Q: The target is the LpdD-like chaperone-like domain-containing protein from Erysipelotrichales, possibly one domain of it. Its sequence is: MNDTERRCYMRKIHVKRRMQYMGDDIVILLTGGVSHIGTHVTAIPYEKDGSWHVTLQTWNMISHRDDILAIPYARELALLTHHSVVCVCGVHLDDITREEIEYISAWCEKDRKHMREEYQNERAL
The starting minibinder is: DVFDKYTLEFTPDISDKGIKITVKVEDENGEEFEATVFQEDAKDEDDLANVFQQLIAMLKFHLGI

The two are predicted to dock like this:
């Protein structure tokens, strides 16, 4: 295409989350748009003085800010389950707008609530 | 040094929330990566050493060193 004109429009965004068990540990895949791996986050839970905490290990391609989406997934589930969680995230949209970022963030926040509920229902705890 | 092919920029953040160390890595092709280890509620010198050791291990693994 020799035309350099660009149009701003709201595109339909499809974000997908998959969750798999490896023993009691959990792997989360978060994908959307033209998906390729932008980050992976490992949350390792530990107990200290009656409280649970995590150590977060993050590898992130700086051209993508997938870590903003991935960290809450890994952290929250590790704190809930007391097992290690890895979240691999590749959500990529060319020329993403502020509105699209906010839409994706809101979707992920709601999805994390569903994810925690799914874990609790499957474990009958 | 084993990291001679890379540009490394370390940023520690030690606070009452824990110990975080971030390293920005630029490879010989100009591609940029970021590795972070954040241990919540960590405070002492042993915690700091552990965070740094984890970060170095991550770098070596991902860079193939």
């Amino acid at each position: 295409m020799n035309d350099t004109e660009r149009r701003c429009y709201m595109r339909k965004i499809h974000v997908k989350r998959r969750m798999q068990y490896m023993g009691d540990d959990i792997v989360i895949l978060l994908t959307g748009g033209v998906s390729h791996i932008g980050t992976h986050v490992t949350a390792i839970p530990y107990e200290k003085d009656g409280s649970w905490h995590v150590t977060l290990q993050t590898w992130n391609m700086i051209s993508h800010r997938d870590d903003i989406l991935a960290i809450p997934y890994a952290r929250e589930l590790a704190l809930l389950t007391h097992h290690s969680v890895v979240c691999v995230c590749g959500v990529h949209l060319d020329d993403i707008t502020r509105e699209e970022i906010e839409y994706i963030s809101a979707w992920c926040e709601k999805d994390r609530k569903h994810m925690r509920e799914e874990y609790q229902n499957e474990r009958a705890l | 040094d084993v990291f001679d092919k890379y540009t490394l920029e370390f940023t520690p953040d030690i606070s009452d929330k824990g110990i975080k160390i971030t390293v920005k890595v630029e490879d010989e092709n100009g591609e940029e990566f970021e590795a972070t280890v954040f241990q919540e509620d960590a405070k002492d010198e042993d915690d700091l050493a552990n965070v740094f050791q984890q970060l170095i291990a991550m770098l070596k693994f991902h860079l193939g060193i």
All structures and verdicts here are computed, not measured: a structure prediction model's interface score, not a binding assay, decides how each mutant ranks. Take H62L first. What does H62 do before it is replaced?

A: H62 sits on the binder's helix, where its side chain hydrogen-bonds to the target's H40 and also lies against the target's W59. Leucine is similar in bulk but greasy, with nothing to offer a hydrogen bond.

By the score, the mutant is inferior to the starting design, which remains the best design so far. L62 still rests on the target's W59, but the link to H40 is gone. M58 on the binder picks up contacts with the target's T58 and W59, while E32, E34 and A35 each lose one. A likely reason is that a nonpolar side chain cannot replace the polar contact with H40.

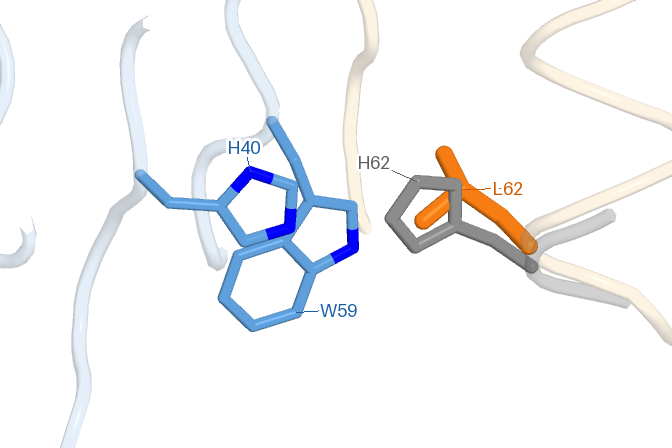
H62L on the binder, with the old side chain in gray, the new one in orange and the target's H40 and W59 in blue. Each close-up shows one of several predicted models, with close polar atoms joined by dashes; the text counts only contacts that most of the models share.

Q: Next is a double mutant, F38T/L59R. Where are those two residues?

A: F38 is in the binder's third strand. Its backbone pairs with the backbone of the target's L56, and its ring covers the L56 side chain. L59 is on the helix, against the target's W59. So one mutation shrinks an aromatic residue to a small polar one, and the other puts a positive charge where there was a greasy side chain.

The calculation strongly disfavors the pair, and the starting design stays in place. Neither T38 nor R59 is placed reliably in the model, so their new contacts can't be read. The probable cause is the loss of nonpolar surface facing L56 and W59, but the two mutations were made together and the blame can't be divided.

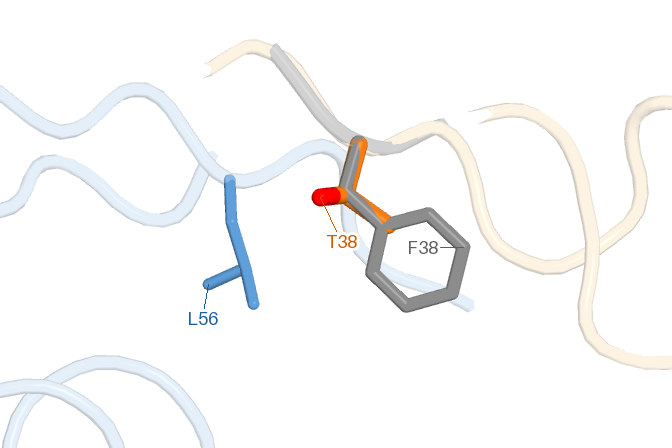
F38T on the binder, beside the target's L56.

Q: What about T36I/H62N, again on the starting design?

A: T36 is in the third strand, and its backbone pairs with the backbone of the target's T58; its side chain adds little. H62 is the helix residue that reaches H40 and W59. Here it becomes asparagine, which is smaller but still polar.

This mutant is superior by the score and becomes the best design so far. I36 keeps the backbone pairing and now also presses against the target's T58. N62 keeps both the hydrogen bond to H40 and the contact with W59. Elsewhere, the binder's E34 swaps a salt bridge with the target's R65 for a hydrogen bond to N60. The added nonpolar surface of isoleucine may help, as may a polar residue at 62, but nothing here separates the two.

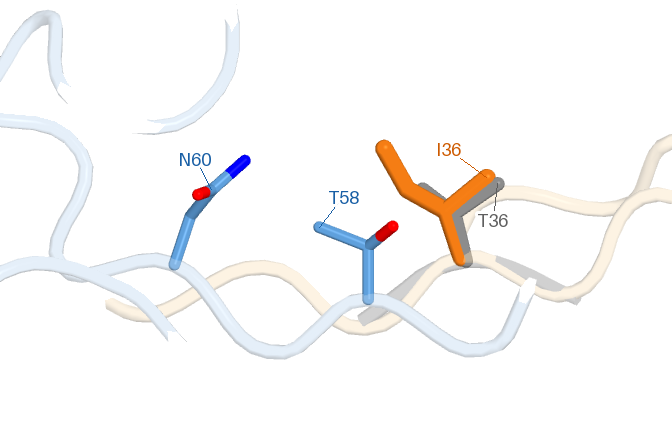
T36I on the binder, near the target's T58 and N60.

Q: E34 has a negative charge close to the target's D67, which is also negative. What does E34K do?

A: In the best design so far, E34 pairs through its backbone with the target's N60, hydrogen-bonds to N60 and lies against I62. Lysine would turn the repulsion from D67 into attraction.

Even so, predicted affinity is lower, and E34 is kept. K34 holds on to the backbone pairing but loses the hydrogen bond to N60 and the contact with I62. Nearby, F38 no longer covers the target's L56. It seems that losing these contacts costs more than the better charge match with D67 returns.

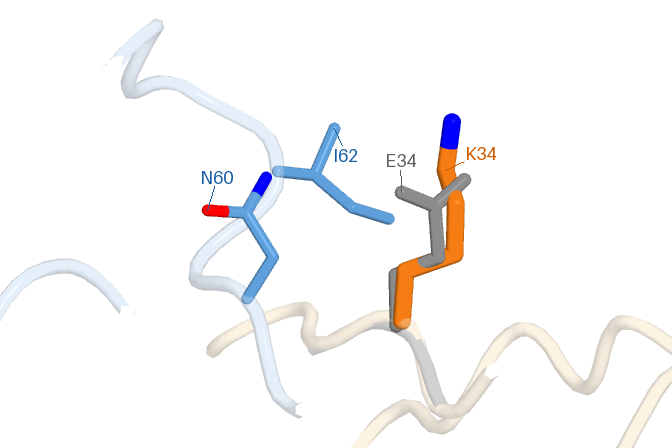
E34K on the binder, with the target's N60 and I62.

Q: A35 is a small residue in the same strand. What happens with A35E?

A: A35 lies against the target's W59, a large aromatic side chain. Glutamate is longer and brings a negative charge to that spot.

The mutant is far inferior by the score, so A35 stays. The model gives E35 no trustworthy position, so its contacts are unknown. A charged side chain facing a mostly nonpolar tryptophan is a plausible cause.

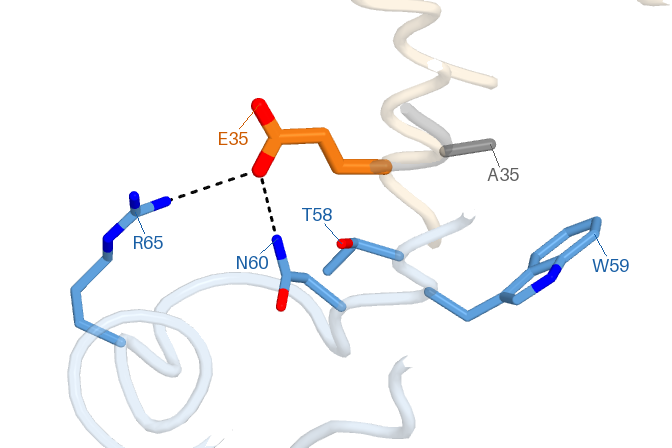
A35E on the binder, with the target's T58, W59, N60 and R65.

Q: Then F38Y/E40W, which alters two residues of the third strand. What is E40 doing?

A: A great deal. Its backbone hydrogen-bonds to the target's Y46 and pairs with V54. Its side chain hydrogen-bonds to the backbone of V54, rests against V54 and forms a salt bridge with R75. F38, as before, pairs with L56 and covers it.

The calculation disfavors this mutant by a wide margin, and the best design so far is unchanged. Y38 keeps its backbone pairing but not its cover over L56. W40 keeps only the backbone hydrogen bond to Y46. Contacts from Q39 to the target's T55 and from D41 to H53 vanish too. Tryptophan has no charge with which to answer R75, which probably matters, though the share due to F38Y is unknown.

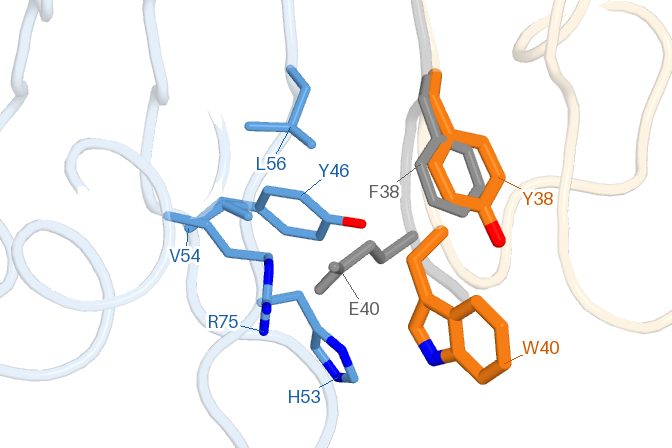
F38Y and E40W on the binder, with the target's Y46, H53, V54, L56 and R75.

Q: E40Q changes that position alone, and glutamine has nearly the same shape as glutamate. Does that make it a gentle swap?

A: In shape, yes. What it removes is the negative charge that faces the target's R75.

Predicted affinity is much lower, and E40 stays. Q40 keeps its hydrogen bonds to Y46 and V54 and gains a contact with H53, but the salt bridge with R75 and the packing against V54 are lost. Further off, V25 and E31 gain contacts, while E34 loses its hydrogen bond to N60 and L59 its hold on W59. With size nearly constant, the missing charge is the likeliest reason.

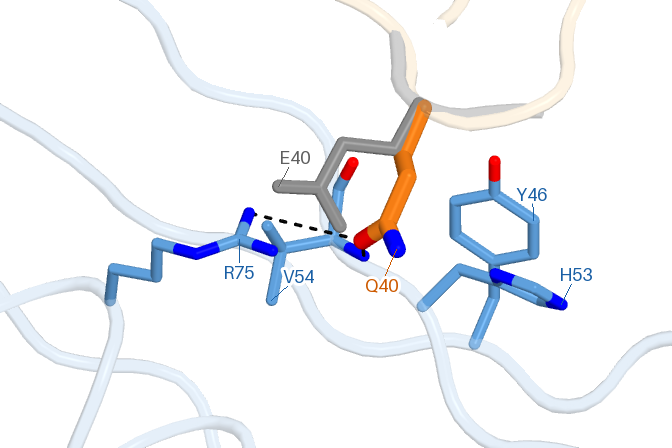
E40Q on the binder, near the target's Y46, H53, V54 and R75.

Q: Now F38I/M58S. What does M58 touch?

A: M58 is on the helix, against the target's Q57 and T58. Serine is much shorter and polar. At 38, isoleucine is still nonpolar but has no aromatic ring.

The mutant is far inferior by the score and is not carried forward. I38 keeps both the backbone pairing and the contact with L56, whereas S58 has no lasting contact with the target. The strand's end also shifts: D41 takes up contacts with Y46, E40 loses its backbone hydrogen bond there, and Q39 leaves T55. Losing methionine's nonpolar reach is a reasonable suspect, but F38I can't be cleared.

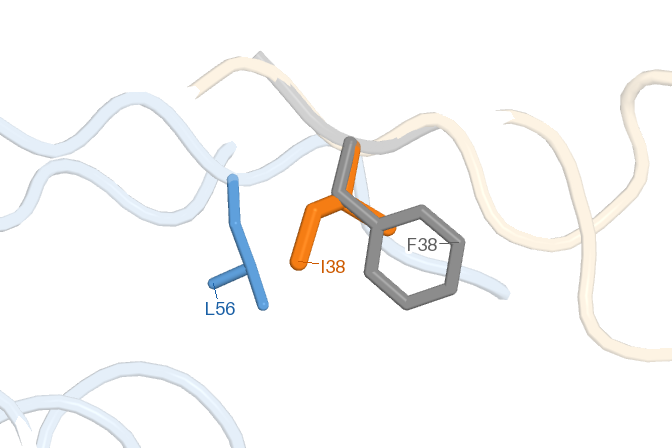
F38I on the binder, beside the target's L56.

Q: Back to position 35, this time with A35L. How does a larger but nonpolar residue fare against W59?

A: The old alanine touches only the target's W59, and leucine offers it more greasy surface.

The score barely separates this mutant from the best design so far, and A35 is retained. L35 does lie against W59, but F33 loses M61, M58 loses T58 and L59 loses W59, while E34 gains a contact with N60. The extra bulk may simply trade one set of nonpolar contacts for another. Since leucine is tolerated, size alone is unlikely to be what hurts A35E.

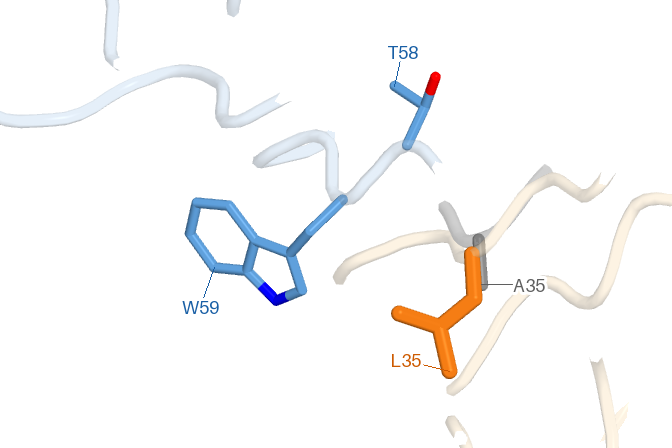
A35L on the binder, with the target's T58 and W59.

Q: And V37A/D41M?

A: V37, in the third strand, makes only light contact with the target's T55, L56 and Q57. D41, in the loop just after that strand, lies against H53. The first mutation trims a side chain; the second replaces a charged one with a longer, nonpolar one.

The calculation disfavors the pair strongly, and both original residues stay. M41 still rests on H53, and A37 grazes only L56. E34 exchanges its hydrogen bond with N60 for a salt bridge with R65. These changes look too small for so large a drop, so the contacts don't explain it.

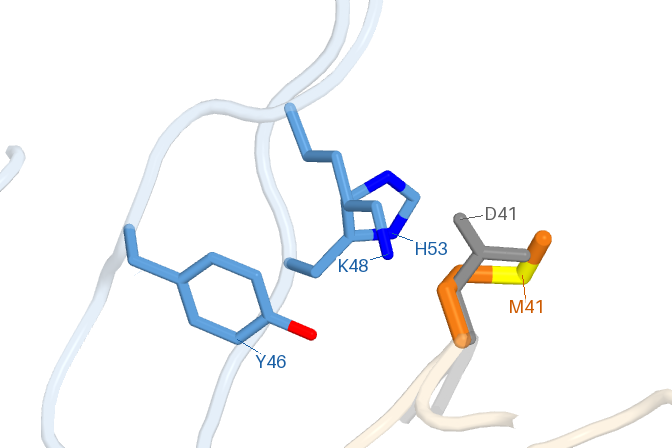
D41M on the binder, with the target's Y46, K48 and H53.

Q: What does Q39K do?

A: Q39 is in the third strand, against the target's Y46 and T55. Lysine is also long and polar, but carries a positive charge.

This mutant is favored by the calculation and becomes the best design so far. K39 touches the same two residues, Y46 and T55, and no other contact is seen to change. The contacts therefore don't account for the gain.

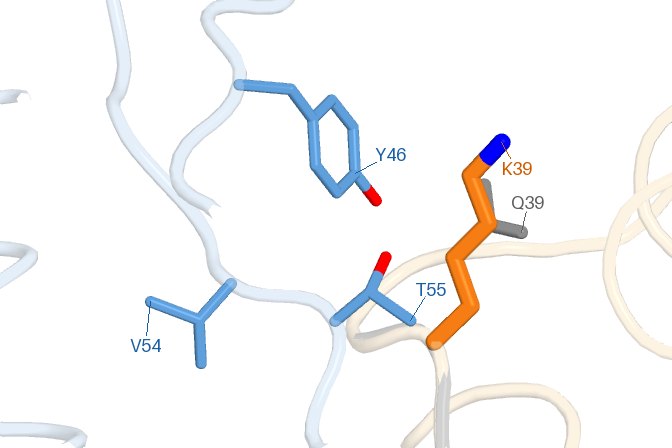
Q39K on the binder, with the target's Y46, V54 and T55.

Q: With K39 in place, consider F33Y/L59I. What do those residues contact?

A: F33, in the third strand, covers the target's W59 and M61. L59, on the helix, also meets W59. Both mutations are mild: one adds a hydroxyl to an aromatic ring, and the other rearranges a nonpolar side chain of the same size.

The result is a near tie, and F33 and L59 are kept. Y33 still touches W59 and M61, and I59 still touches W59. That fits swaps which preserve the aromatic and nonpolar character of each position.

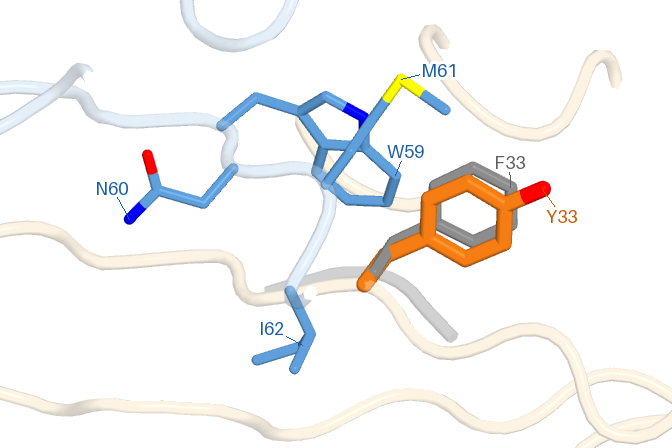
F33Y on the binder, with the target's W59, N60, M61 and I62.

Q: E34Q/D41A removes two negative charges. Does E34 still sit near D67?

A: Yes, and it still pairs and hydrogen-bonds with the target's N60. D41 has a backbone hydrogen bond to K48 and lies against H53.

Predicted affinity is essentially unchanged, so neither mutation is carried forward. Q34 keeps its bonds to N60 and touches I62, which K24 now meets as well. A41 keeps both the K48 and H53 contacts. Glutamine can still hydrogen-bond, which may be why losing the charge at 34 costs little; equally, relieving the repulsion from D67 brings no visible gain.

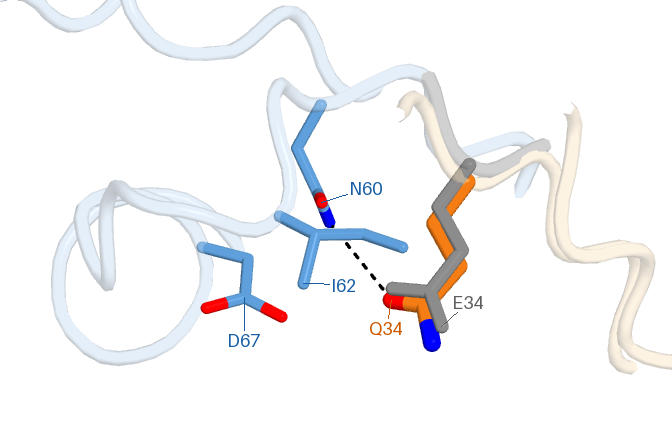
E34Q on the binder, near the target's N60, I62 and D67.

Q: D41A also appears with a different partner, in V25I/D41A. What is V25 doing?

A: V25 is in the second strand and has no lasting contact with the target. D41 is as just described, bonded to K48 through its backbone and resting on H53.

This mutant is superior by the score and is the new best design so far. I25 now reaches the target's W59, and A41 keeps the contacts D41 had. Isoleucine's extra nonpolar length probably contributes, but V25I is never tried alone, so the credit stays shared.

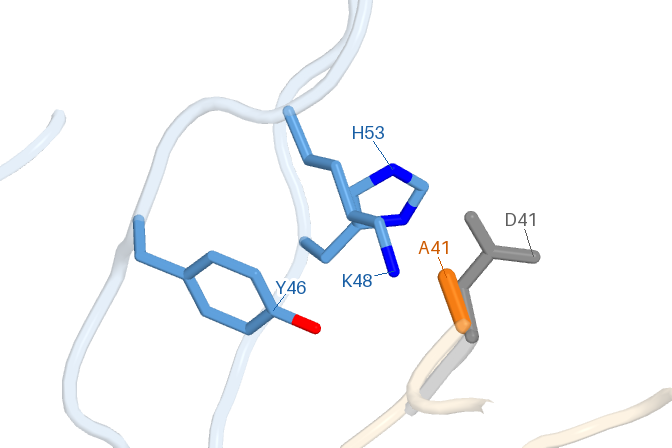
D41A on the binder, with the target's Y46, K48 and H53.

Q: From there, A41G/N62G strips two side chains down to glycine. What is at stake?

A: A41 holds the K48 backbone hydrogen bond and the H53 contact. N62 holds the hydrogen bond to H40 and lies against W59.

Predicted affinity is lower, and A41 and N62 remain. G41 only skims Y46, K48 and H53, and G62 only skims W59, with the H40 bond gone. F33 also loses W59, and M58 loses T58. Glycine has no side chain to make such contacts, and its flexibility may add to the cost; which position matters more is unresolved.

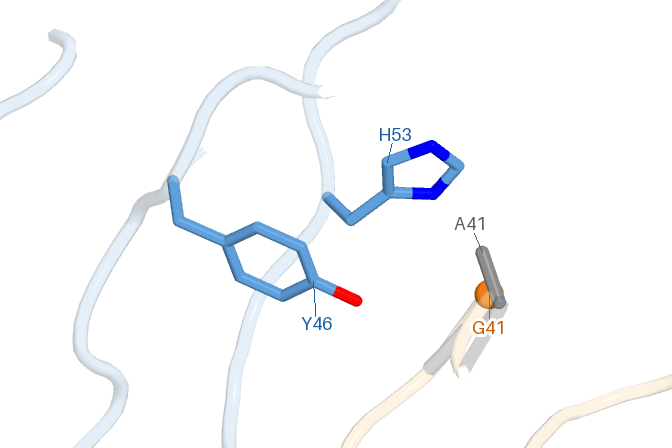
A41G on the binder, with the target's Y46 and H53.

Q: And K43E, in the loop?

A: K43 comes only loosely near the target's K48, and both are positive. Glutamate reverses the binder's charge.

The mutant scores about level with the best design so far, and K43 is kept. E43 does form a salt bridge with K48, yet the prediction hardly moves. A salt bridge in a loop may be too exposed to water to add much.

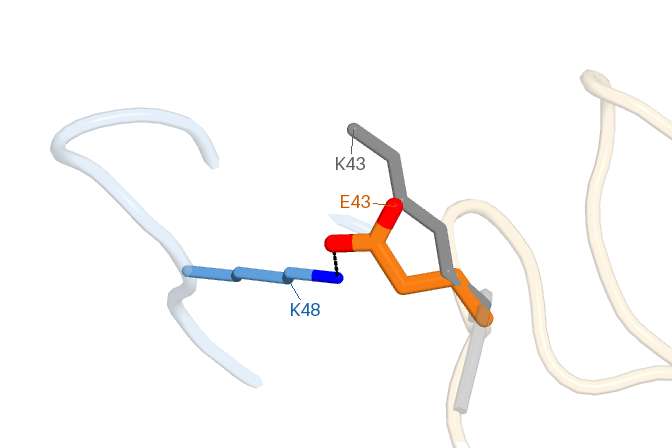
K43E on the binder, near the target's K48.

Q: Which design stands as the best overall, and how does it compare with the start?

A: It is the one carrying V25I, T36I, Q39K, D41A and H62N, and it is far superior to the starting design by the score. Whether it binds in reality is unknown. Its sequence is: DVFDKYTLEFTPDISDKGIKITVKIEDENGEEFEAIVFKEAAKDEDDLANVFQQLIAMLKFNLGI

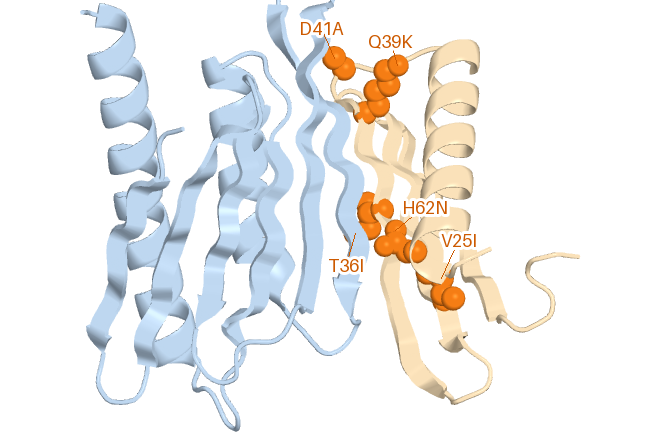
The whole final complex, with the target in pale blue, the binder in pale orange and the side chains that differ from the start as orange spheres.

Q: So what does this target want from a binder?

A: The predictions favor a strand that pairs with the target's backbone from V54 to I62, backed by a helix that helps cover W59.

Position 40 has the clearest demand: a glutamate facing R75, since even glutamine is heavily penalized. Position 34 wants a side chain that hydrogen-bonds to N60; glutamate serves, glutamine looks tolerable, and lysine is disfavored.

Around W59, the favored side chains are nonpolar. Position 35 accepts alanine or leucine but not glutamate. Aromatic residues suit 33, and leucine or isoleucine suits 59. Isoleucine at 25 and 36 appears in improved designs, though always with a partner mutation. Phenylalanine at 38 and methionine at 58 are best left alone, with some doubt, because they were only changed alongside other residues.

Position 62 seems to want a polar side chain that reaches H40, with asparagine a good choice and leucine a poor one. Lysine at 39 is favored for reasons the contacts don't show. At 41, alanine is acceptable, while methionine and glycine appear only in disfavored pairs.

What to avoid, then, is charge against W59, loss of the charge facing R75, and side chains cut too short to keep their contacts.